Target, DUF2218 domain-containing protein from Pseudomonas: MPESSTQIATDNPQRLITRLSNHWAHKFPVTRGEGRSEISLSLGLCQLEAHGTTLRVRLKGEEDALRQLETVVASHLQRMAAEPLPEFIWNPSHPDSTRSNP
Starting design, an antibody Fv, VH followed by VL: VH: EVQLVESGGGLVQPGRSLKLSCLASGSLKGVLAMKWIRQAPGKGLEWVASIEMIDGSTYYADTVKGRFTISRDNARNTLYLQMTSLRSEDTALYYCAAGLTLGRKIRYLFWGPGTVVTVSS VL: EIVLTQSPTTMAASPGEKVTLNCLASSSIREITWYQQKSGASPKLWIYGTSNLASGVPNRFSGSGSGTSYSLAISSMEAEDVATYYCLHDYYGVIDTFGAGTKLELK

A model of the two together, with the target as the first chain:
């Protein structure tokens, strides 16, 4: 299944994870863990992880839906942030994209 | 490709109500939000209201907040604008529009032909 | 809250003239979209993503800009270019802000 990912610098990635998860929990399945959340949207899967001052976002879905999902998730995170977030740069997620571990 | 056709416009007296409809047909893939945008005679374009496709969240221009309600009927692929407490300044051609994505960052509007609302004594 | 100021309000150009229409944003934005509206018709997508021509738009049109200053240019005015041009900024696809429009006329 196609994937797309981004990393965003922000002072409090956990706050964004919590706010987004709470916002969609009434409409979509949400599975939560420590510093992470997984949201099953109608367009596809949205996985969020907090790593220090970095928010990691991974999206999974059909190619056409994935482009729309990128926009939807980015727009909602931007609206929930206390300070403007950096531009979202989405990259395909491939297990072997760099071949860093043979 | 999406196709949009508005209806429900007409002549109404100030203080009255009117409900506009927009029938959407074709593919709604890539549509982020459905919208109402209006244009008073001889004037520019003014955004009125939006409803998000993903979760039904609604947004309104300050000029209509509290008086207008945007909604969708998913089963009928129809967008509505319920207008109440109409004023002469609400007189306009009302467009239904679809907010679409192209690529990762590019957004644009696809427009219907519009329906005319005239608010006059 | 972003406000878009288009200038000039009205412009007349002779056939063959170079035309530049301006759109100034009240604070920095990432992109602008341009719509052409002919009298009696719905607006048409003209330029998206600041500089990309929509399908069917003649190559004499171009878009440019960044930050707060954006423009639409026509390298050589033609009679069919008579229209009102609107710039648009949308807040992540949910709230739209239009400029007041520039009416382009043939001189």
């Amino acid at each position: 299944m196609p994937e797309s990912s981004t990393q965003i610098a922000t002072d409090n990635p956990q706050r964004l994870i919590t706010r987004l998860s709470n916002h969609w929990a009434h409409k979509f399945p949400v599975t939560r863990g420590e510093g992470r959340s997984e949201i099953s949207l109608s367009l596809g899967l949205c996985q969020l992880e907090a790593h220090g001052t970095t928010l990691r976002v991974r999206l999974k879905g059909e190619e056409d839906a994935l482009r729309q999902l990128e926009t939807v998730v980015a727009s909602h995170l931007q609206r929930m942030a206390a300070e403007p977030l950096p531009e979202f740069i989405w990259n395909p997620s491939h297990p072997d994209s760099t071949r860093s571990n043979p | 490709e999406v196709q949009l056709v508005e209806s429900g416009g007409g002549l109404v007296q100030p203080g009255r109500s009117l409900k506009l409809s927009c029938l959407a047909s074709g593919s709604l893939k890539g549509v982020l939000a459905m919208k109402w945008i209006r244009q008073a005679p001889g004037k520019g374009l003014e955004w009125v209201a939006s409803i998000e496709m993903i979760d039904g969240s609604t947004y309104y221009a300050d000029t209509v907040k509290g008086r207008f309600t945007i909604s969708r009927d998913n089963a009928r692929n129809t967008l509505y604008l319920q207008m109440t407490s109409l004023r002469s300044e609400d007189t306009a051609l009302y467009y239904c529009a679809a907010g679409l994505t192209l690529g990762r960052k590019i957004r644009y509007l696809f427009w219907g032909p519009g329906t005319v609302v005239t608010v006059s004594s | 809250e972003i406000v878009l100021t288009q200038s000039p309000t009205t412009m007349a150009a002779s056939p063959g003239e170079k035309v530049t229409l301006n759109c100034l944003a009240s604070s920095s934005i990432r992109e602008i979209t341009w719509y052409q509206q002919k009298s009696g018709a719905s607006p048409k997508l003209w330029i998206y993503g600041t500089s990309n021509l929509a399908s069917g738009v003649p190559n004499r049109f171009s878009g440019s800009g960044s930050g707060t200053s954006y423009s639409l240019a026509i390298s050589s005015m033609e009679a069919e270019d008579v229209a009102t041009y609107y710039c648009l900024h949308d807040y992540y696809g949910v709230i739209d802000t239009f400029g007041a429009g520039t009416k382009l006329e043939l001189k």

Residues were numbered sequentially along each chain. The site on the target centered on a long helix presenting Asp64, Arg67, Gln68, Thr71, Val72, Ser75, His76, Gln78 and Arg79. Beside it lay His23 and Trp24 from another helix, the Lys27-Phe28 loop, the Leu41 to Leu43 stretch, and a loop running from Pro84 to Glu87. The surface was therefore mixed: a greasy pocket edge, several basic groups, and acids at Asp64 and Glu87.

Structures and binding outcomes alike were computed by a model; nothing here was measured. Each variant was built on the working design, meaning the best one so far.

## Variant 1: VH R104G and K105R

This variant behaved as a predicted equivalent of the working design, which stayed unchanged. In CDR-H3, Arg104 had paired with target Glu70 and touched Trp90, but it also sat near the like-charged Arg67. Gly104 kept only a backbone hydrogen bond to Thr71. Arg105 preserved the salt bridge that Lys105 had made with Glu87. Perhaps losing the Glu70 pair was offset by relief from Arg67.

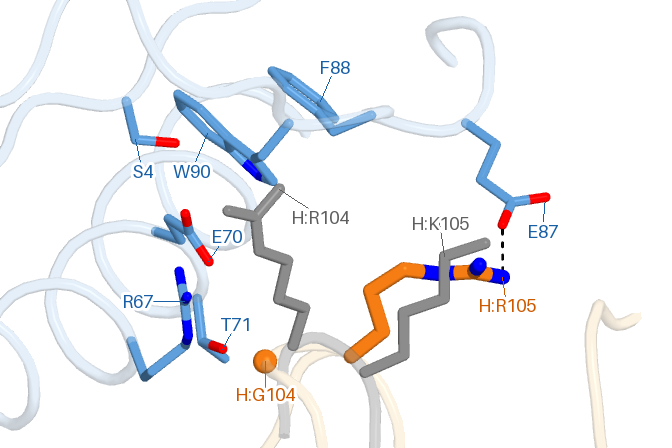
Close-up of VH R104G and K105R, old side chains gray, new ones orange and target residues blue, including Arg67, Glu70, Thr71 and Glu87. In every panel, a dashed line is a polar contact in that particular model; only those that persist from model to model count as bonds in the text.

## Variant 2: VH L32F

Note re L32F: predicted to leave affinity for the target about as it was, so Leu32 stayed. This CDR-H1 leucine had lain against target Gln68 and Thr71. Phe32 made only slight contact with Thr71, and the neighboring backbone hydrogen bonds from Gly30 and Val31 to Gln68 disappeared. VL Val94 gained contact with Arg79, which may have compensated.

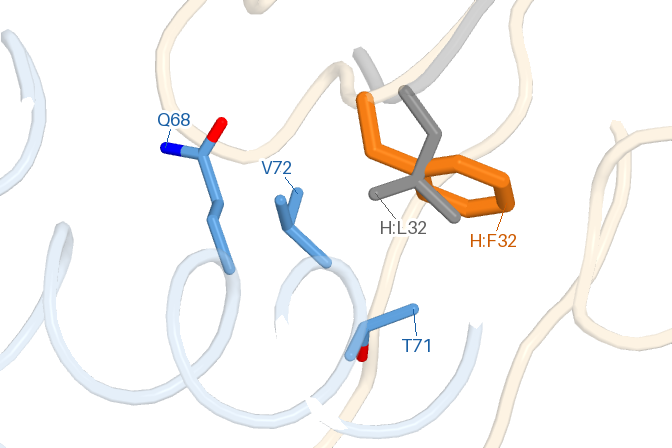
Close-up of VH L32F with target Gln68, Thr71 and Val72.

## Variant 3: VH D55L

Annotation for D55L: strongly affinity-reducing, by prediction. The replacement was dropped. In CDR-H2, Asp55 had hydrogen-bonded to target His23 and Trp24, with its backbone bonded to Lys27. The model could not place the leucine variant reliably, so its new contacts were unknown. The likely reason is that leucine cannot hydrogen-bond through its side chain, or offer a negative charge near Lys27. As a lone edit, this was a clean test of the position.

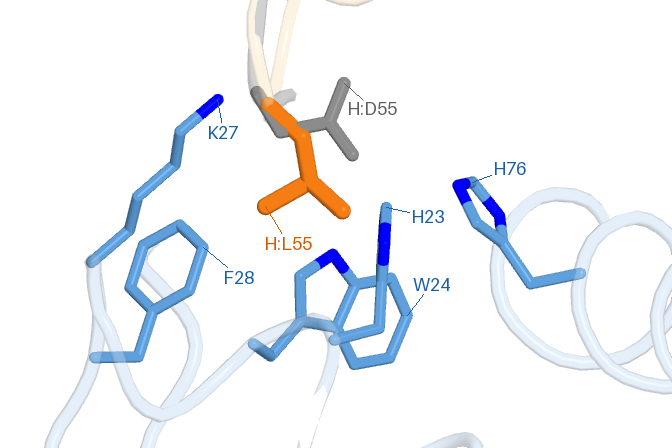
Close-up of VH D55L, the variant laid onto the earlier design's pose, with target His23, Trp24, Lys27, Phe28 and His76.

## Variant 4: VH I54L and VL Y91G

With I54L and Y91G introduced together, binding to the target was expected to stay about the same; neither was kept. Ile54, in CDR-H2, had rested against target Phe28, Leu43 and Val72. Leu54 kept the first two and exchanged Val72 for Trp24. In CDR-L3, Gly91 gave up Tyr91's contact with Arg79, but VL Tyr92 and Val94 both picked up contacts there. That shared coverage of Arg79 may explain why so little changed.

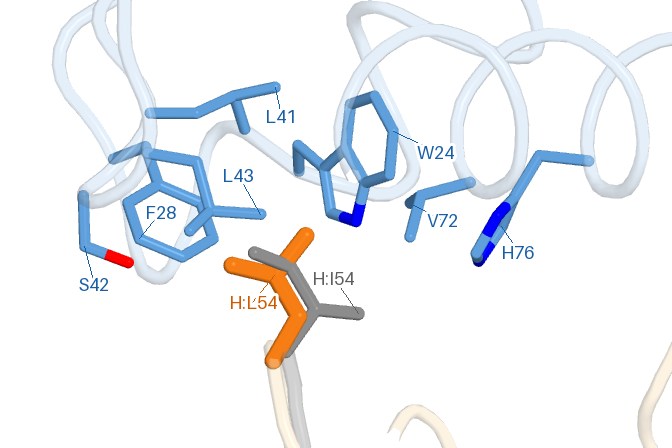
Close-up of VH I54L with target Trp24, Phe28, Leu41, Ser42, Leu43, Val72 and His76.

## Variant 5: VH E52D

The model suggested that E52D left affinity for the target higher than before, and Asp52 entered the working design. Glu52, in CDR-H2, had formed a salt bridge with target Arg79. Asp52 kept it and added a hydrogen bond to His76. VL Tyr92 also gained contact with Arg79, while the backbone bonds from Gly30 and Val31 to Gln68 were lost. The shorter acid probably suited this spot because it served two target residues while keeping its charge.

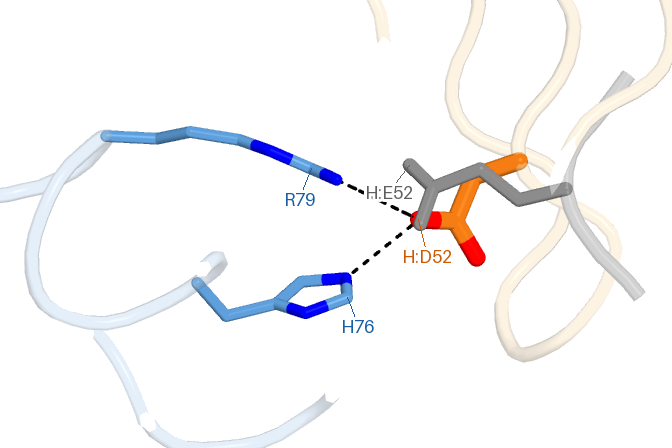
Close-up of VH E52D with target His76 and Arg79.

## Variant 6: VH I54L and R107Y

This variant behaved as an improved binder in the prediction, and both replacements were carried forward. Leu54 again reached target Trp24, Phe28 and Leu43, a greasy patch that plausibly suits a flexible hydrophobic side chain. Arg107, in CDR-H3, had only grazed Ser75, and Tyr107 made no lasting contact. Elsewhere, Ser57 gained a hydrogen bond to His23, while salt bridges from Lys29 to Asp64 and Arg104 to Glu70 were lost. The gain belonged to the pair; I54L had brought no net change beside Y91G.

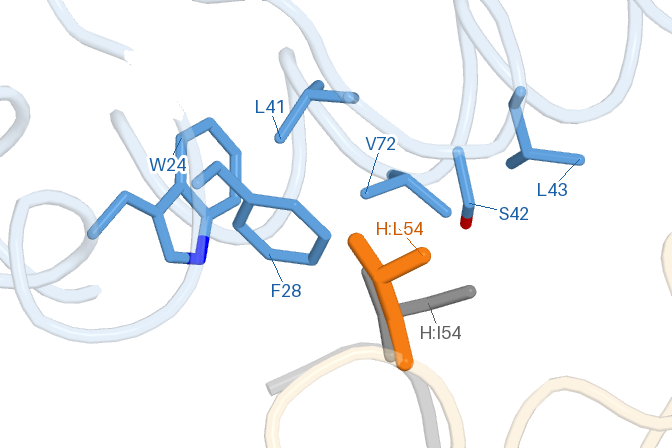
Close-up of VH I54L with target Trp24, Phe28, Leu41, Ser42, Leu43 and Val72.

## Variant 7: VH L32V and D52Y

Note re L32V with D52Y: predicted to weaken affinity for the target severely. The working design kept Leu32 and Asp52. Val32 retained contact with target Gln68 but not Val72. Tyr52 lay against Val72, Ser75 and His76 and hydrogen-bonded to Ser75, yet the salt bridge to Arg79 was gone. Loss of the negative charge opposite Arg79 is a reasonable explanation, although the two edits were not separated.

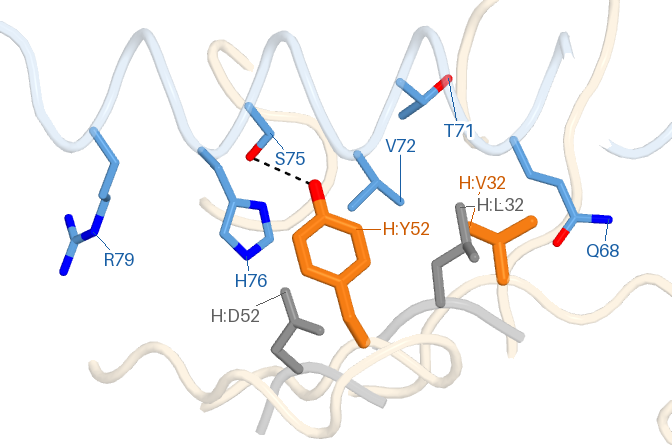
Close-up of VH D52Y and L32V with target Gln68, Thr71, Val72, Ser75, His76 and Arg79.

## Variant 8: VH L54W and D55M, VL Y92D

Annotation for L54W, D55M and Y92D together: strongly affinity-reducing, by prediction. None was retained. The whole pose shifted. Trp54 moved onto target Leu41, Leu43, Gln68, Leu69 and Val72. Met55 touched Trp24 and Phe28 but replaced Asp55's hydrogen bonds to His23, Trp24 and His76. In CDR-L3, Asp92 bonded to Gln78 and Phe88 but sat near the like-charged Glu87. Asp52 also lost its contacts with His76 and Arg79. Greasy contact apparently did not repay the lost polar bonds, though no single edit can be blamed.

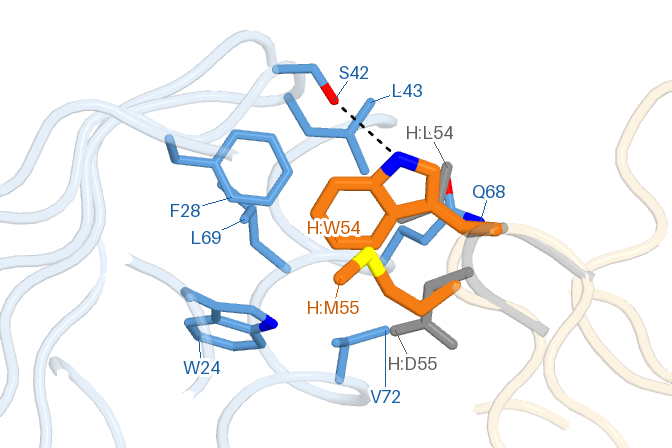
Close-up of VH L54W and D55M, the old binder laid onto the new pose, with target Trp24, Phe28, Ser42, Leu43, Gln68, Leu69 and Val72.

## Variant 9: VH G30P and D52P, VL R30I

With G30P, D52P and R30I introduced together, binding to the target was expected to weaken greatly, and all three were set aside. Asp52 had bridged to target Arg79 and bonded to His76. VL Arg30, in CDR-L1, had hydrogen-bonded to the backbone of Leu85, while VH Gly30 made only faint contact with Gln68. No reliable pose emerged for the variant. Proline and isoleucine side chains can replace neither the charge nor the hydrogen bonds, which probably contributed.

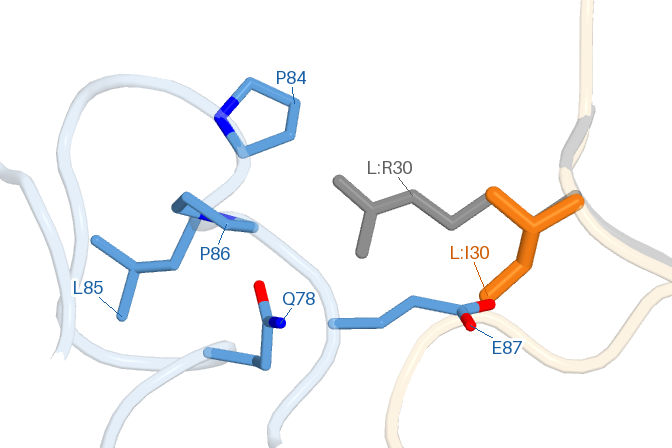
Close-up of VL R30I, the variant laid onto the earlier design's pose, with target Gln78, Pro84, Leu85, Pro86 and Glu87.

## Variant 10: VH S57T, Y59H and I106T

The model suggested that this trio left affinity for the target far lower than before; the original residues stayed. In CDR-H2, Ser57 had hydrogen-bonded to target His23 and Tyr59 had lain against Arg79. In CDR-H3, Ile106 had covered Thr71. Thr57 only skimmed His23, and neither His59 nor Thr106 held a lasting contact. Three small supports were weakened at once, so their separate shares remained unknown.

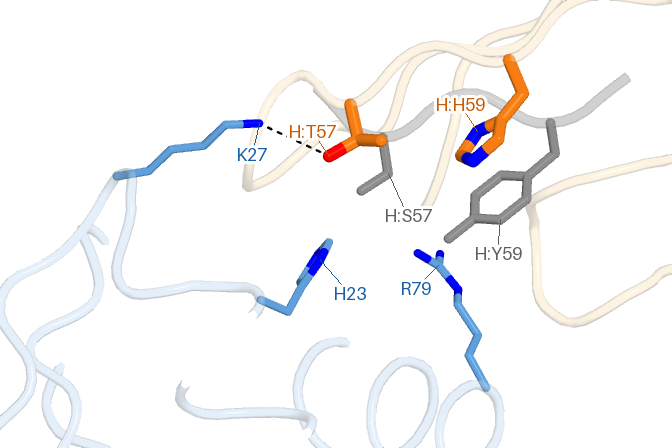
Close-up of VH S57T and Y59H with target His23, Lys27 and Arg79.

## Variant 11: VH D55R and VL Y91H

This variant behaved as a badly compromised binder in the prediction, and the working design was unchanged. Asp55 had bonded to target His23, Trp24 and His76; VL Tyr91 had only light contact with Gln78 and Pro84. The variant's pose was too uncertain to read for new contacts. Arg55 would have put a positive charge near Lys27, a likely source of repulsion, but Y91H was not tested separately.

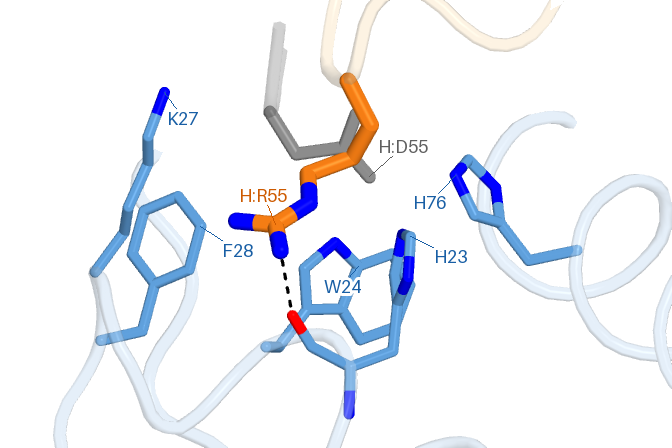
Close-up of VH D55R with target His23, Trp24, Lys27, Phe28 and His76.

## Variant 12: VH R104M and VL R30V

Note re R104M with R30V: predicted to weaken affinity for the target, by a plain margin. Both arginines stayed. VH Arg104 had only loose contacts with Thr71, Phe88 and Trp90, and Met104 settled against Trp90. VL Val30 lost the hydrogen bond to Leu85's backbone and touched nothing steadily. The missing polar side chain at VL position 30 may have mattered more, but the pair left that unproven.

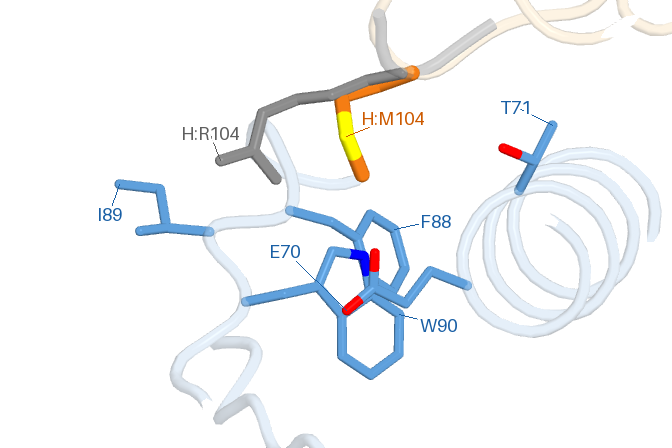
Close-up of VH R104M with target Glu70, Thr71, Phe88, Ile89 and Trp90.

## Variant 13: VL I32V

Annotation for I32V: affinity-neutral, by prediction, and Ile32 was kept. This CDR-L1 residue had no steady contact with the target before or after. The replacement removed little bulk and kept the side chain hydrophobic, consistent with the small effect. VH Leu32 gained contact with Thr71, without a predicted benefit.

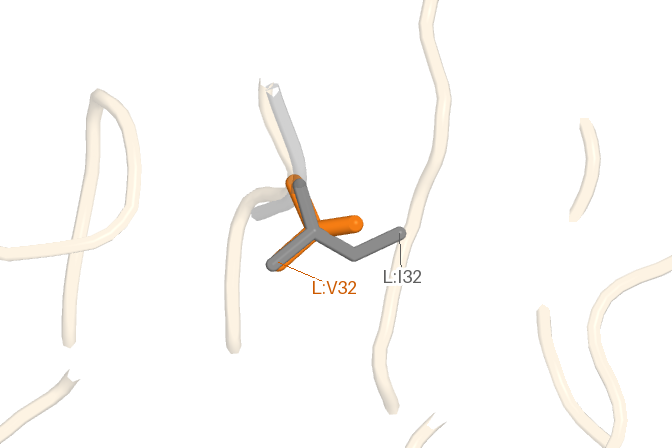
Close-up of VL I32V, with no target residue close enough to be drawn.

## Variant 14: VH R104L and VL R30G

With R104L and R30G introduced together, binding to the target was expected to weaken greatly; neither was adopted. Leu104 found target Glu70 and Trp90, and VH Lys29 regained its salt bridge with Asp64. VL Gly30, however, lost the bond to Leu85's backbone. As with R30V, a polar, charged side chain had vanished from that position, a plausible but unisolated cause.

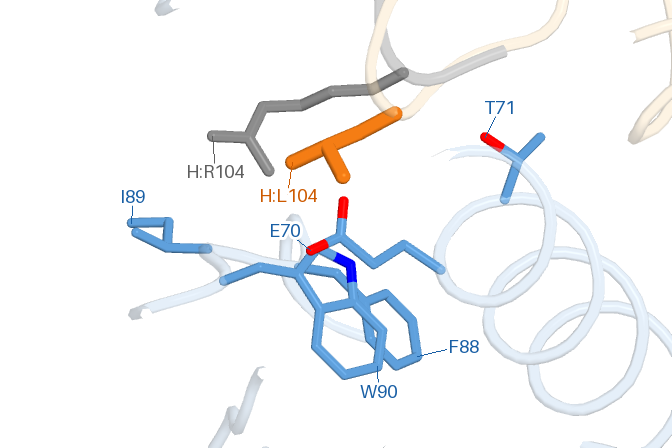
Close-up of VH R104L with target Glu70, Thr71, Phe88, Ile89 and Trp90.

## Variant 15: VH R104G and L109P, VL D96T

The model suggested that this trio left affinity for the target higher than before, and all three replacements joined the working design. Gly104 made a backbone hydrogen bond to target Thr71, where Arg104 had made only loose contacts. Neither position 109 in CDR-H3 nor position 96 in CDR-L3 touched the target before or after. VH Thr101 and Leu32 both gained contact with Thr71. Removing a bulky side chain may have let CDR-H3 sit closer, but the contacts could not apportion the gain.

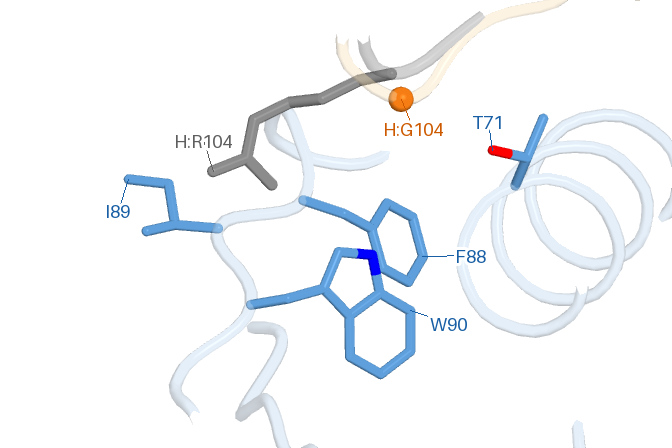
Close-up of VH R104G with target Thr71, Phe88, Ile89 and Trp90.

## Variant 16: VH D52E and P109L

This variant behaved as a binder predicted to be equivalent to the working design, which kept Asp52 and Pro109. Glu52 held the salt bridge to target Arg79 but lost the hydrogen bond to His76. Leu109, like Pro109, had no steady target contact. The retained negative charge probably limited the effect of the longer side chain.

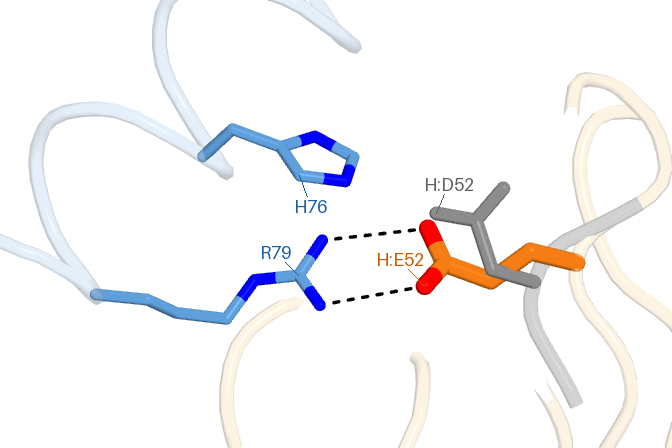
Close-up of VH D52E with target His76 and Arg79.

## Variant 17: VH K29Y and D55I, VL R30M

Note re K29Y, D55I and R30M together: predicted to weaken affinity for the target severely. All three were rejected. Tyr29 exchanged a salt bridge with Asp64 for a hydrogen bond to Gln68. Ile55 nestled among His23, Trp24, Lys27 and Phe28 but lost Asp55's hydrogen bonds. VL Met30 lost the salt bridge to Glu87 and the bond to Leu85's backbone. Three charged side chains had become uncharged, a likely common thread.

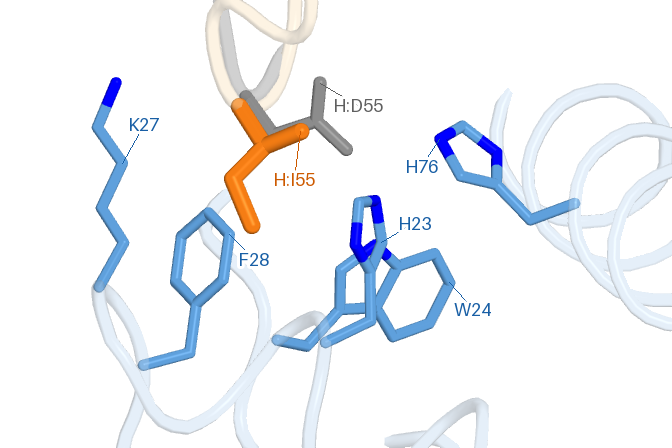
Close-up of VH D55I with target His23, Trp24, Lys27, Phe28 and His76.

## The final design

The best design overall was the one reached with R104G, L109P and D96T. It also carried E52D, I54L and R107Y, and its predicted binding was far better than the start's.

Final design, VH followed by VL: VH: EVQLVESGGGLVQPGRSLKLSCLASGSLKGVLAMKWIRQAPGKGLEWVASIDMLDGSTYYADTVKGRFTISRDNARNTLYLQMTSLRSEDTALYYCAAGLTLGGKIYYPFWGPGTVVTVSS VL: EIVLTQSPTTMAASPGEKVTLNCLASSSIREITWYQQKSGASPKLWIYGTSNLASGVPNRFSGSGSGTSYSLAISSMEAEDVATYYCLHDYYGVITTFGAGTKLELK

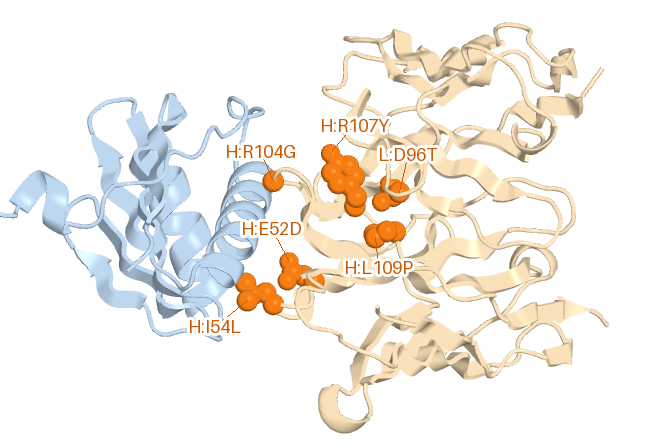
The whole final complex, target pale blue and binder pale orange, with side chains that differ from the start shown as orange spheres.

## What this target wanted from a binder

The predictions most clearly favored aspartate at VH 55, facing His23, Trp24 and Lys27. Leucine alone was costly there, and methionine, arginine and isoleucine all appeared in losing combinations. At VH 52 they favored an acid opposite Arg79: aspartate improved on glutamate when tested alone, though the later return to glutamate, alongside P109L, cost little. Tyrosine and proline there fell in losing groups.

At VH 54, a medium-sized hydrophobic residue suited Trp24, Phe28 and Leu43. Leucine was neutral in one pair and part of a gain in another; tryptophan appeared only in a losing trio. VH 32 also favored a hydrophobic residue near Thr71, with phenylalanine tolerated.

For the light chain, arginine at position 30 seemed worth keeping for Leu85's backbone and Glu87. Every replacement there accompanied a loss, but none was tested alone. VH Lys105 served Glu87 too, and arginine was tolerated there beside R104G. VH 104 did not need a large side chain: glycine was neutral in one combination and part of a gain in another.

The predictions advised against trading the charged residues at VH 52, VH 55 and VL 30 for greasy ones, and for caution in altering Ser57, Tyr59 and Ile106 together.